Scientist: The target is a TlpA family protein disulfide reductase from Sphingomonadales.

Target sequence: MLASPVLAKPPKVGQPAPPFSAKLLDGTKISSADLAGKVVIINFWATWCAPCREEMPLLGTWMKVNGPNGLMIIAVTQEMGLPLAKLKKVTDPIGLPISNSFRGNYADLGGVPTNYVIDRGGVLRYAKAGAFTIEQLNALLLPLLNTPAPASAMSPATAP

Starting binder: MELLKREIRGLKKLKKKNPEFYKDAIEFLRELAEKLENGASQSELNALAKKYSGKSEEFKFFVLTMIVGVNGFTDSKRRELARFIRRFLQ

Here is the predicted structure of the unmutated complex.
Amino acid sequence: MLASPVLAKPPKVGQPAPPFSAKLLDGTKISSADLAGKVVIINFWATWCAPCREEMPLLGTWMKVNGPNGLMIIAVTQEMGLPLAKLKKVTDPIGLPISNSFRGNYADLGGVPTNYVIDRGGVLRYAKAGAFTIEQLNALLLPLLNTPAPASAMSPATAP
Amino acid sequence: MELLKREIRGLKKLKKKNPEFYKDAIEFLRELAEKLENGASQSELNALAKKYSGKSEEFKFFVLTMIVGVNGFTDSKRRELARFIRRFLQ
């Protein structure tokens, strides 16, 4: 991994979220453009991180219940050299899309877990280190999921 | 709603195989039905989930599925789920 020739601005809450792409453990490739119109959580975690592992069932439950309603959660680990079987043992019960190959102007914010939440219009609404509580997720996600996607997210420029 | 009903119906398989889980699930469901019938806020339902935070990870996942799943239910949907729970508990 080499230094970027152009430094991007750090992401700011209230502004358009930086573009990103991820490759999931099953080989599926997902870009920010593929997720237009959805509420997206990008979760940075590690297998050694106890608070991450405690929050992941909560995130998995939200994905299970609200995936059909336009929620997407991608759990990103930056751990290198981790055996796939060890990683899957932790993640298979949770049911989140998992990526160990993520590109985008996003970083942990002083540790894991770090969560970024992007609304249906592609605007960053949350960027903090620390595990979510049930109350934080309710307060954050319910309004975002209940807000329809803006016409520009579903515009003729992106529609077939 | 169909996800929640399916999770509840699936408990019957556990009555013999994992009786402790089943006993805890019955207790939780009785409390959930009562709170839904009494118009509990989502905050009160979240507090119910915390009561079970010391249980197995599988049980906590079951509880969270129910609590998150009722988010945004109308009063009518809450009553429908409560009636389903009461019949299951019978």

Every structure and binding outcome here comes from computation rather than measurement.

In the first trial, does E7D leave predicted binding unchanged?

Colleague: Yes, roughly. The binder's Glu7, in helix 1, forms a salt bridge with the target's Lys64, and the shorter aspartate still makes it. Either acid seems to serve. The starting design remains our template, the best so far, on which each swap is made.

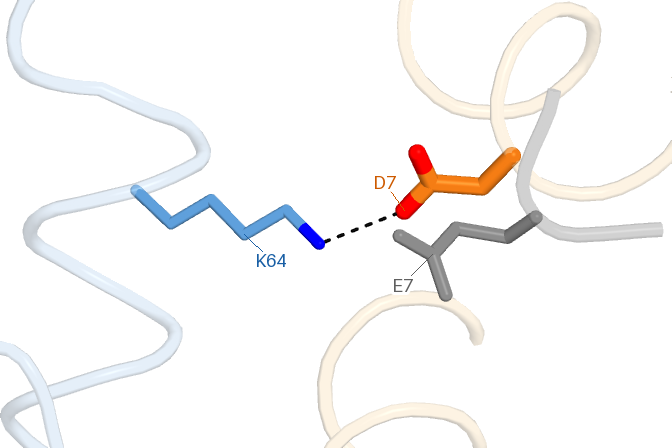
E7D beside the target's Lys64, with the old side chain gray, the new one orange and target residues blue. Throughout, dashed lines are the polar contacts of just the one model drawn; the text follows the consensus of the predictions, so the two can differ.

Scientist: Is the V68Y variant predicted to bind more tightly or more loosely than the template?

Colleague: Far more loosely. The binder's Val68, in helix 4, nestles against the target's Thr61, Trp62 and Val65. With tyrosine there, no reliable binding arrangement emerges, so I can only infer that the ring is too bulky for the space. Valine stays.

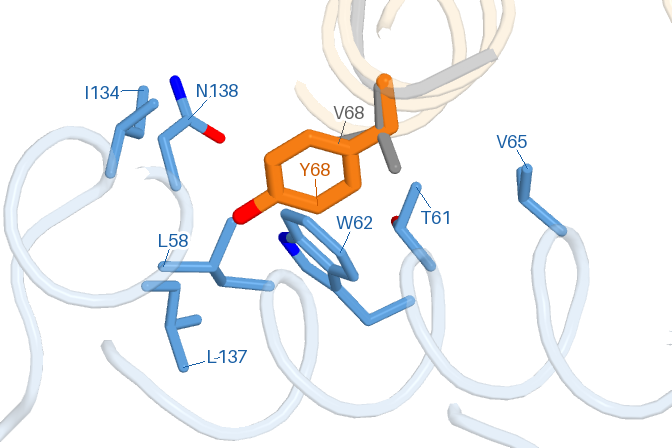
V68Y laid onto the template's pose, near target residues including Thr61, Trp62 and Val65.

Scientist: Should we expect F61M to bind less or more avidly?

Colleague: Far more avidly, by prediction. The binder's Phe61, in helix 4, lies against the target's Pro57, Gly60, Thr61 and Lys64. Methionine keeps Pro57, gives up the others and reaches Ile94. Its flexible, nonpolar chain probably settles toward that hydrophobic residue in a way the rigid ring cannot. F61M joins the template.

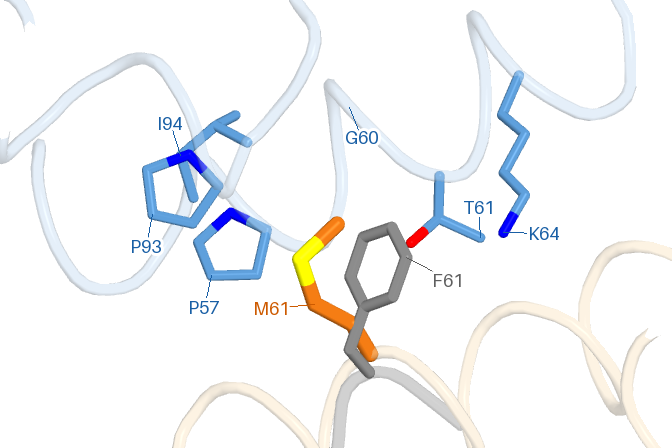
F61M among the target's Pro57, Gly60, Thr61, Lys64, Pro93 and Ile94.

Scientist: Is L3I something I'd regret ordering, going by predicted binding?

Colleague: Probably; it gets worse. The binder's Leu3, in helix 1, touches the target's Lys64 and Val65, while isoleucine keeps only Val65. Branching nearer the backbone may put Lys64 out of reach. The binder's Asn46 gains a hydrogen bond to the target's Glu135, but that doesn't rescue the variant, so we keep leucine.

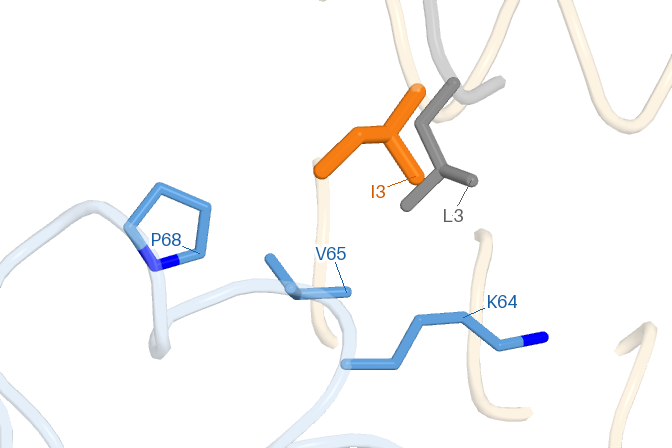
L3I with the target's Lys64, Val65 and Pro68.

Scientist: Claim: the M66F variant and the template have about equal predicted binding. True or false?

Colleague: False; the variant is computed to bind better. Neither methionine nor phenylalanine at this helix 4 position makes lasting contact with the target, so the contacts don't explain it. The ring might steady the binder's own fold, though that is a guess. M66F is carried forward.

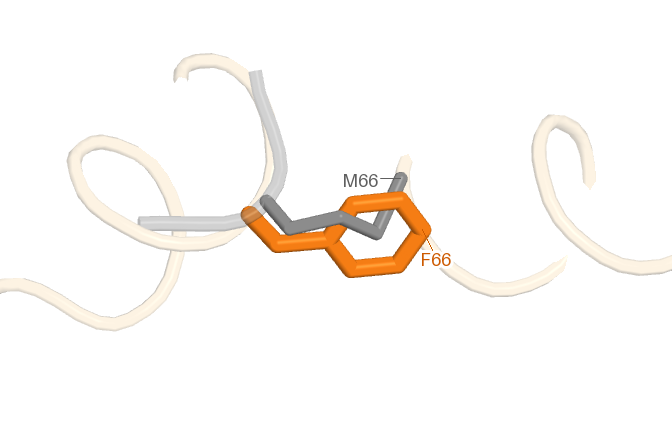
M66F, with no target residue close enough to be drawn.

Scientist: How should E57F rank against the template in predicted binding?

Colleague: Below it. In the template, the binder's Glu57, in helix 4, rests against the target's Pro57 and Ile94. Phenylalanine keeps Pro57 but trades Ile94 for Pro93, and the binder's Leu64 picks up Pro57 too. Leaving Ile94 may be the cost, even with a more hydrophobic side chain. Glutamate stays.

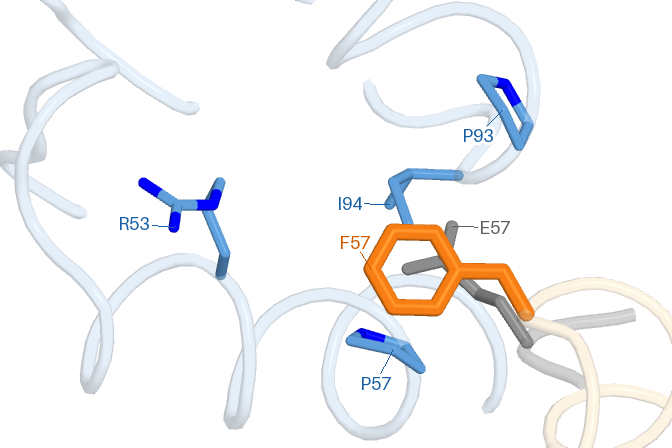
E57F near the target's Arg53, Pro57, Pro93 and Ile94.

Scientist: Does M61F, restoring the original residue, leave predicted binding unchanged?

Colleague: No, it drops sharply. In the current template, the binder's Met61 meets the target's Pro57, Gly60 and Ile94. Phenylalanine holds only Pro57, and the binder's Glu57 loses its own contact with that proline. Methionine thus comes out ahead with or without M66F, which supports the idea that this spot suits a flexible chain. We retain it.

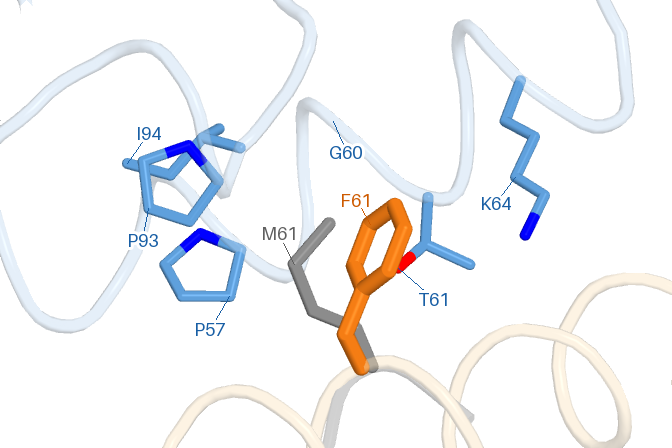
M61F with target residues including Pro57, Gly60 and Ile94.

Scientist: Is T65V expected to tighten or loosen binding?

Colleague: The prediction is looser. The binder's Thr65, in helix 4, only grazes the target's Thr61, Lys64 and Val65. Valine, similar in shape but with a methyl replacing the hydroxyl, sits firmly against Thr61. That contact doesn't account for the decline; perhaps a polar group suits this partly exposed position. The template keeps threonine.

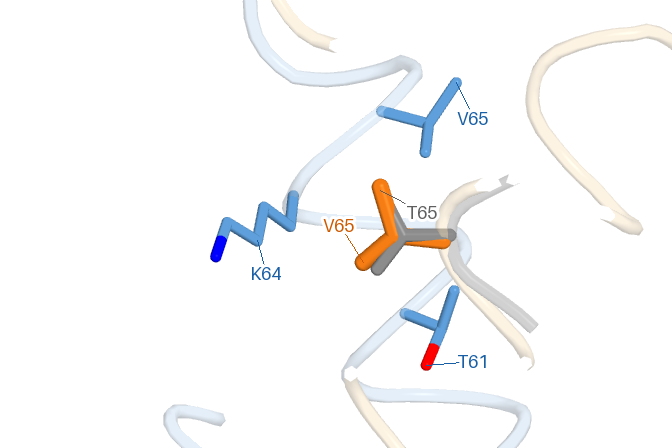
T65V facing the target's Thr61, Lys64 and Val65.

Scientist: And V68L: less or more avid in the model?

Colleague: Much less avid. Leucine still touches the target's Trp62 and Val65 but loses Thr61. Contacts also vanish elsewhere: the binder's Asn46, Glu57 and Met61 part from the target's Ile134, Pro57 and Ile94, respectively. Together with the tyrosine result, this suggests a tight space where anything larger displaces the binder. Val68 remains.

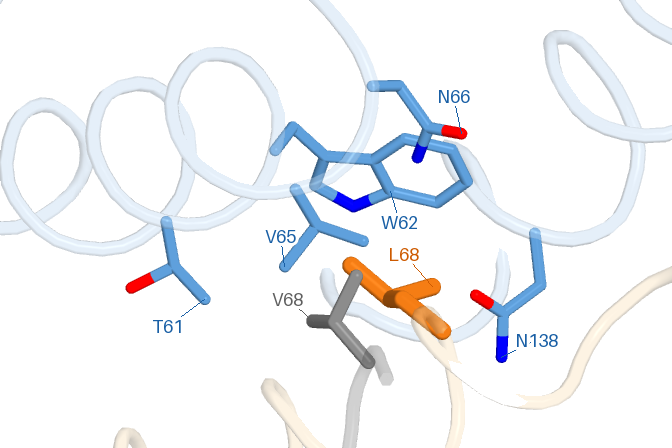
V68L among target residues including Thr61, Trp62 and Val65.

Scientist: Would the binding prediction make me regret ordering N71D?

Colleague: Very likely; it is far worse. The binder's Asn71, in helix 4, hydrogen-bonds to the target's Asn138 and leans on Leu142. The aspartate variant cannot be placed on the target with any confidence. Although nearly the same shape, aspartate lacks the amide's hydrogen bond donor and brings a charge beside a leucine, and either could be responsible. Asparagine stays.

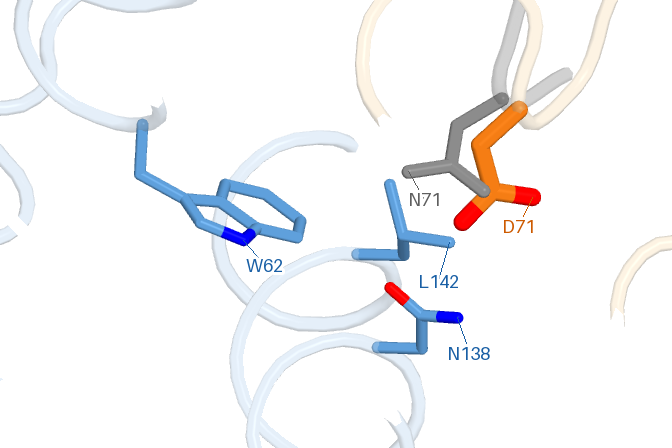
N71D laid onto the template's pose, with the target's Trp62, Asn138 and Leu142.

Scientist: True or false: G72E and the template are predicted to bind about equally.

Colleague: False; the variant is predicted to bind better. The binder's Gly72, in the loop after helix 4, has no side chain and no persistent target contact. Glutamate lies along the target's Leu142 and hydrogen-bonds to Asn146. Its carbon stem and polar tip appear well matched to that mixed surface. G72E enters the template.

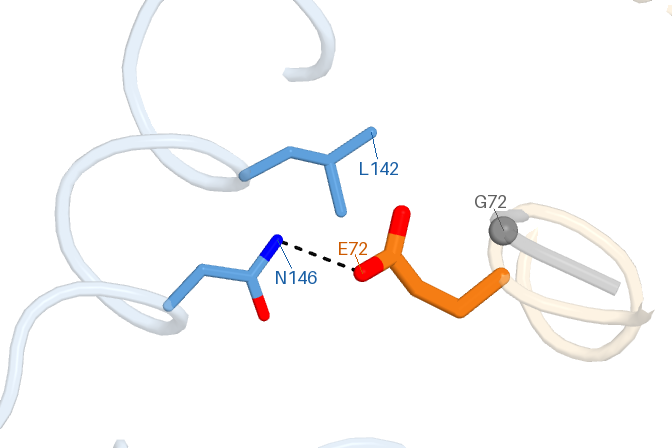
G72E beside the target's Leu142 and Asn146.

Scientist: Where does L64M rank against the template for modelled binding?

Colleague: Far below it. The binder's Leu64, in helix 4, fits against the target's Leu58, Thr61 and Ile134. Methionine keeps the last two but misses Leu58, and the binder's Glu57 slips off the target's Ile94. Leucine's forked end probably fills this hollow better than an unbranched chain, so methionine's advantage at binder position 61 doesn't transfer. We keep Leu64.

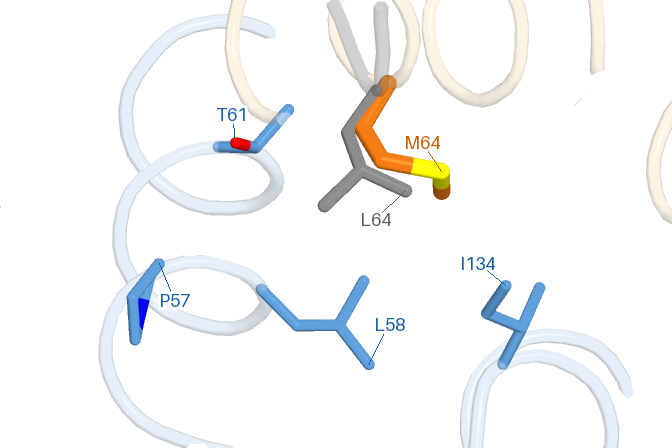
L64M with the target's Pro57, Leu58, Thr61 and Ile134.

Scientist: Does E72L leave computed binding where it is?

Colleague: No, it goes down. Leucine preserves the contact with the target's Leu142 but cannot hydrogen-bond to Asn146. The binder's Thr65 gains a hydrogen bond to the target's Lys64, while its Glu57 and Met61 lose the target's Ile94 and Gly60, respectively. Glutamate's polar tip likely matters, although those other shifts may contribute. Glu72 stays.

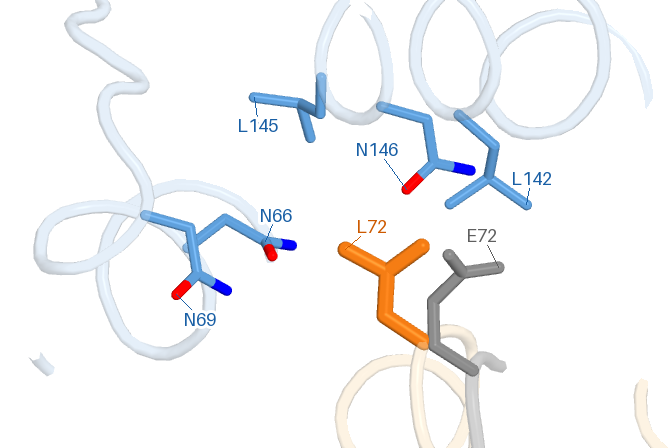
E72L near target residues including Leu142 and Asn146.

Scientist: Is the predicted hold tighter or looser with E7P?

Colleague: Much looser. The binder's Glu7 pairs with the target's Lys64, whereas the proline variant yields no trustworthy complex. Proline removes the charge that both glutamate and aspartate supply, and it tends to disrupt helices. This trial can't separate a lost salt bridge from a distorted helix 1. The template is unchanged.

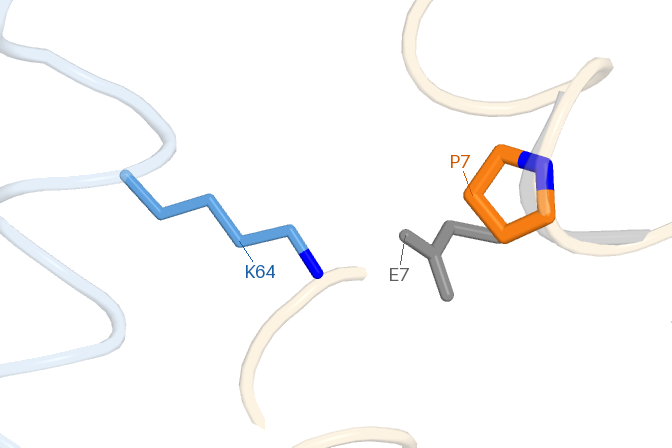
E7P laid onto the template's pose, beside the target's Lys64.

Scientist: Is N46M predicted to bind less or more avidly than the template?

Colleague: Far less avidly. The binder's Asn46, in helix 3, touches the target's Ile134, and so does methionine, so the contacts leave the drop unexplained. A small polar residue may be more comfortable near the target's Glu135 and Asn138. Asparagine stays.

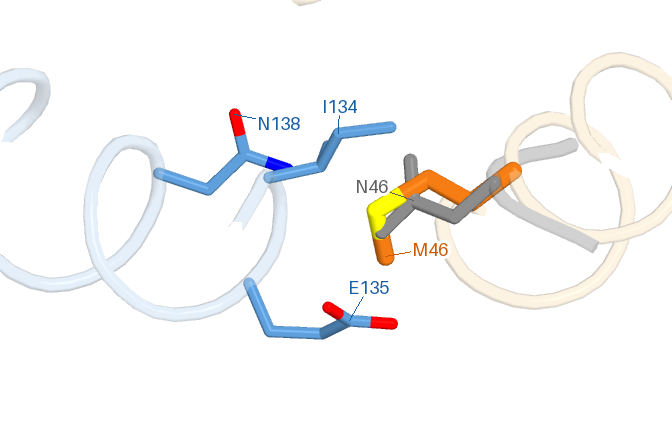
N46M with the target's Ile134, Glu135 and Asn138.

Scientist: Which design comes out best overall?

Colleague: The template carrying F61M, M66F and G72E. It is predicted to bind far better than the starting design, and its interface is modelled with confidence.

Final binder: MELLKREIRGLKKLKKKNPEFYKDAIEFLRELAEKLENGASQSELNALAKKYSGKSEEFKMFVLTFIVGVNEFTDSKRRELARFIRRFLQ

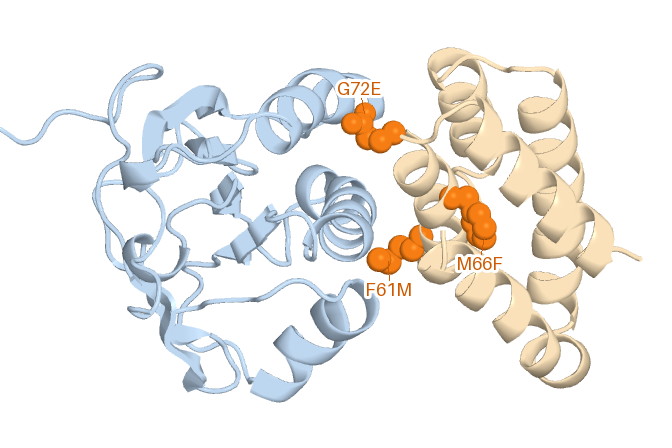
The whole final complex, with the target pale blue, the binder pale orange and side chains that differ from the start as orange spheres.

Scientist: What does this target want from a binder?

Colleague: The predictions favor closely fitted nonpolar side chains along the binder's helix 4. They prefer flexible Met61 against the target's Pro57, Gly60 and Ile94, branched Leu64 against Leu58, Thr61 and Ile134, and small Val68 against Thr61, Trp62 and Val65. The binder's Glu57 adds cover over the target's Pro57 and Ile94.

At one end, they favor side chains that both pack and hydrogen-bond: the binder's neutral Asn71 to the target's Asn138, and its Glu72 to Asn146, each also touching the target's Leu142. In helix 1, they favor Leu3 against the target's Lys64 and Val65, and either acid at position 7 for Lys64. In helix 3, Asn46 sits by the target's Ile134, and Lys50 forms a salt bridge with the target's Glu135, though no trial tests that pair. Away from the interface, the binder's Phe66 is preferred for reasons that remain unclear.

On the binder, the predictions argue against extra bulk at 68, phenylalanine at 57 or 61, methionine at 64, isoleucine at 3, aspartate at 71 and proline at 7. They also discourage adding hydrophobicity for its own sake: the nonpolar replacements for the binder's Asn46, Glu57, Thr65 and Glu72 all weaken predicted binding.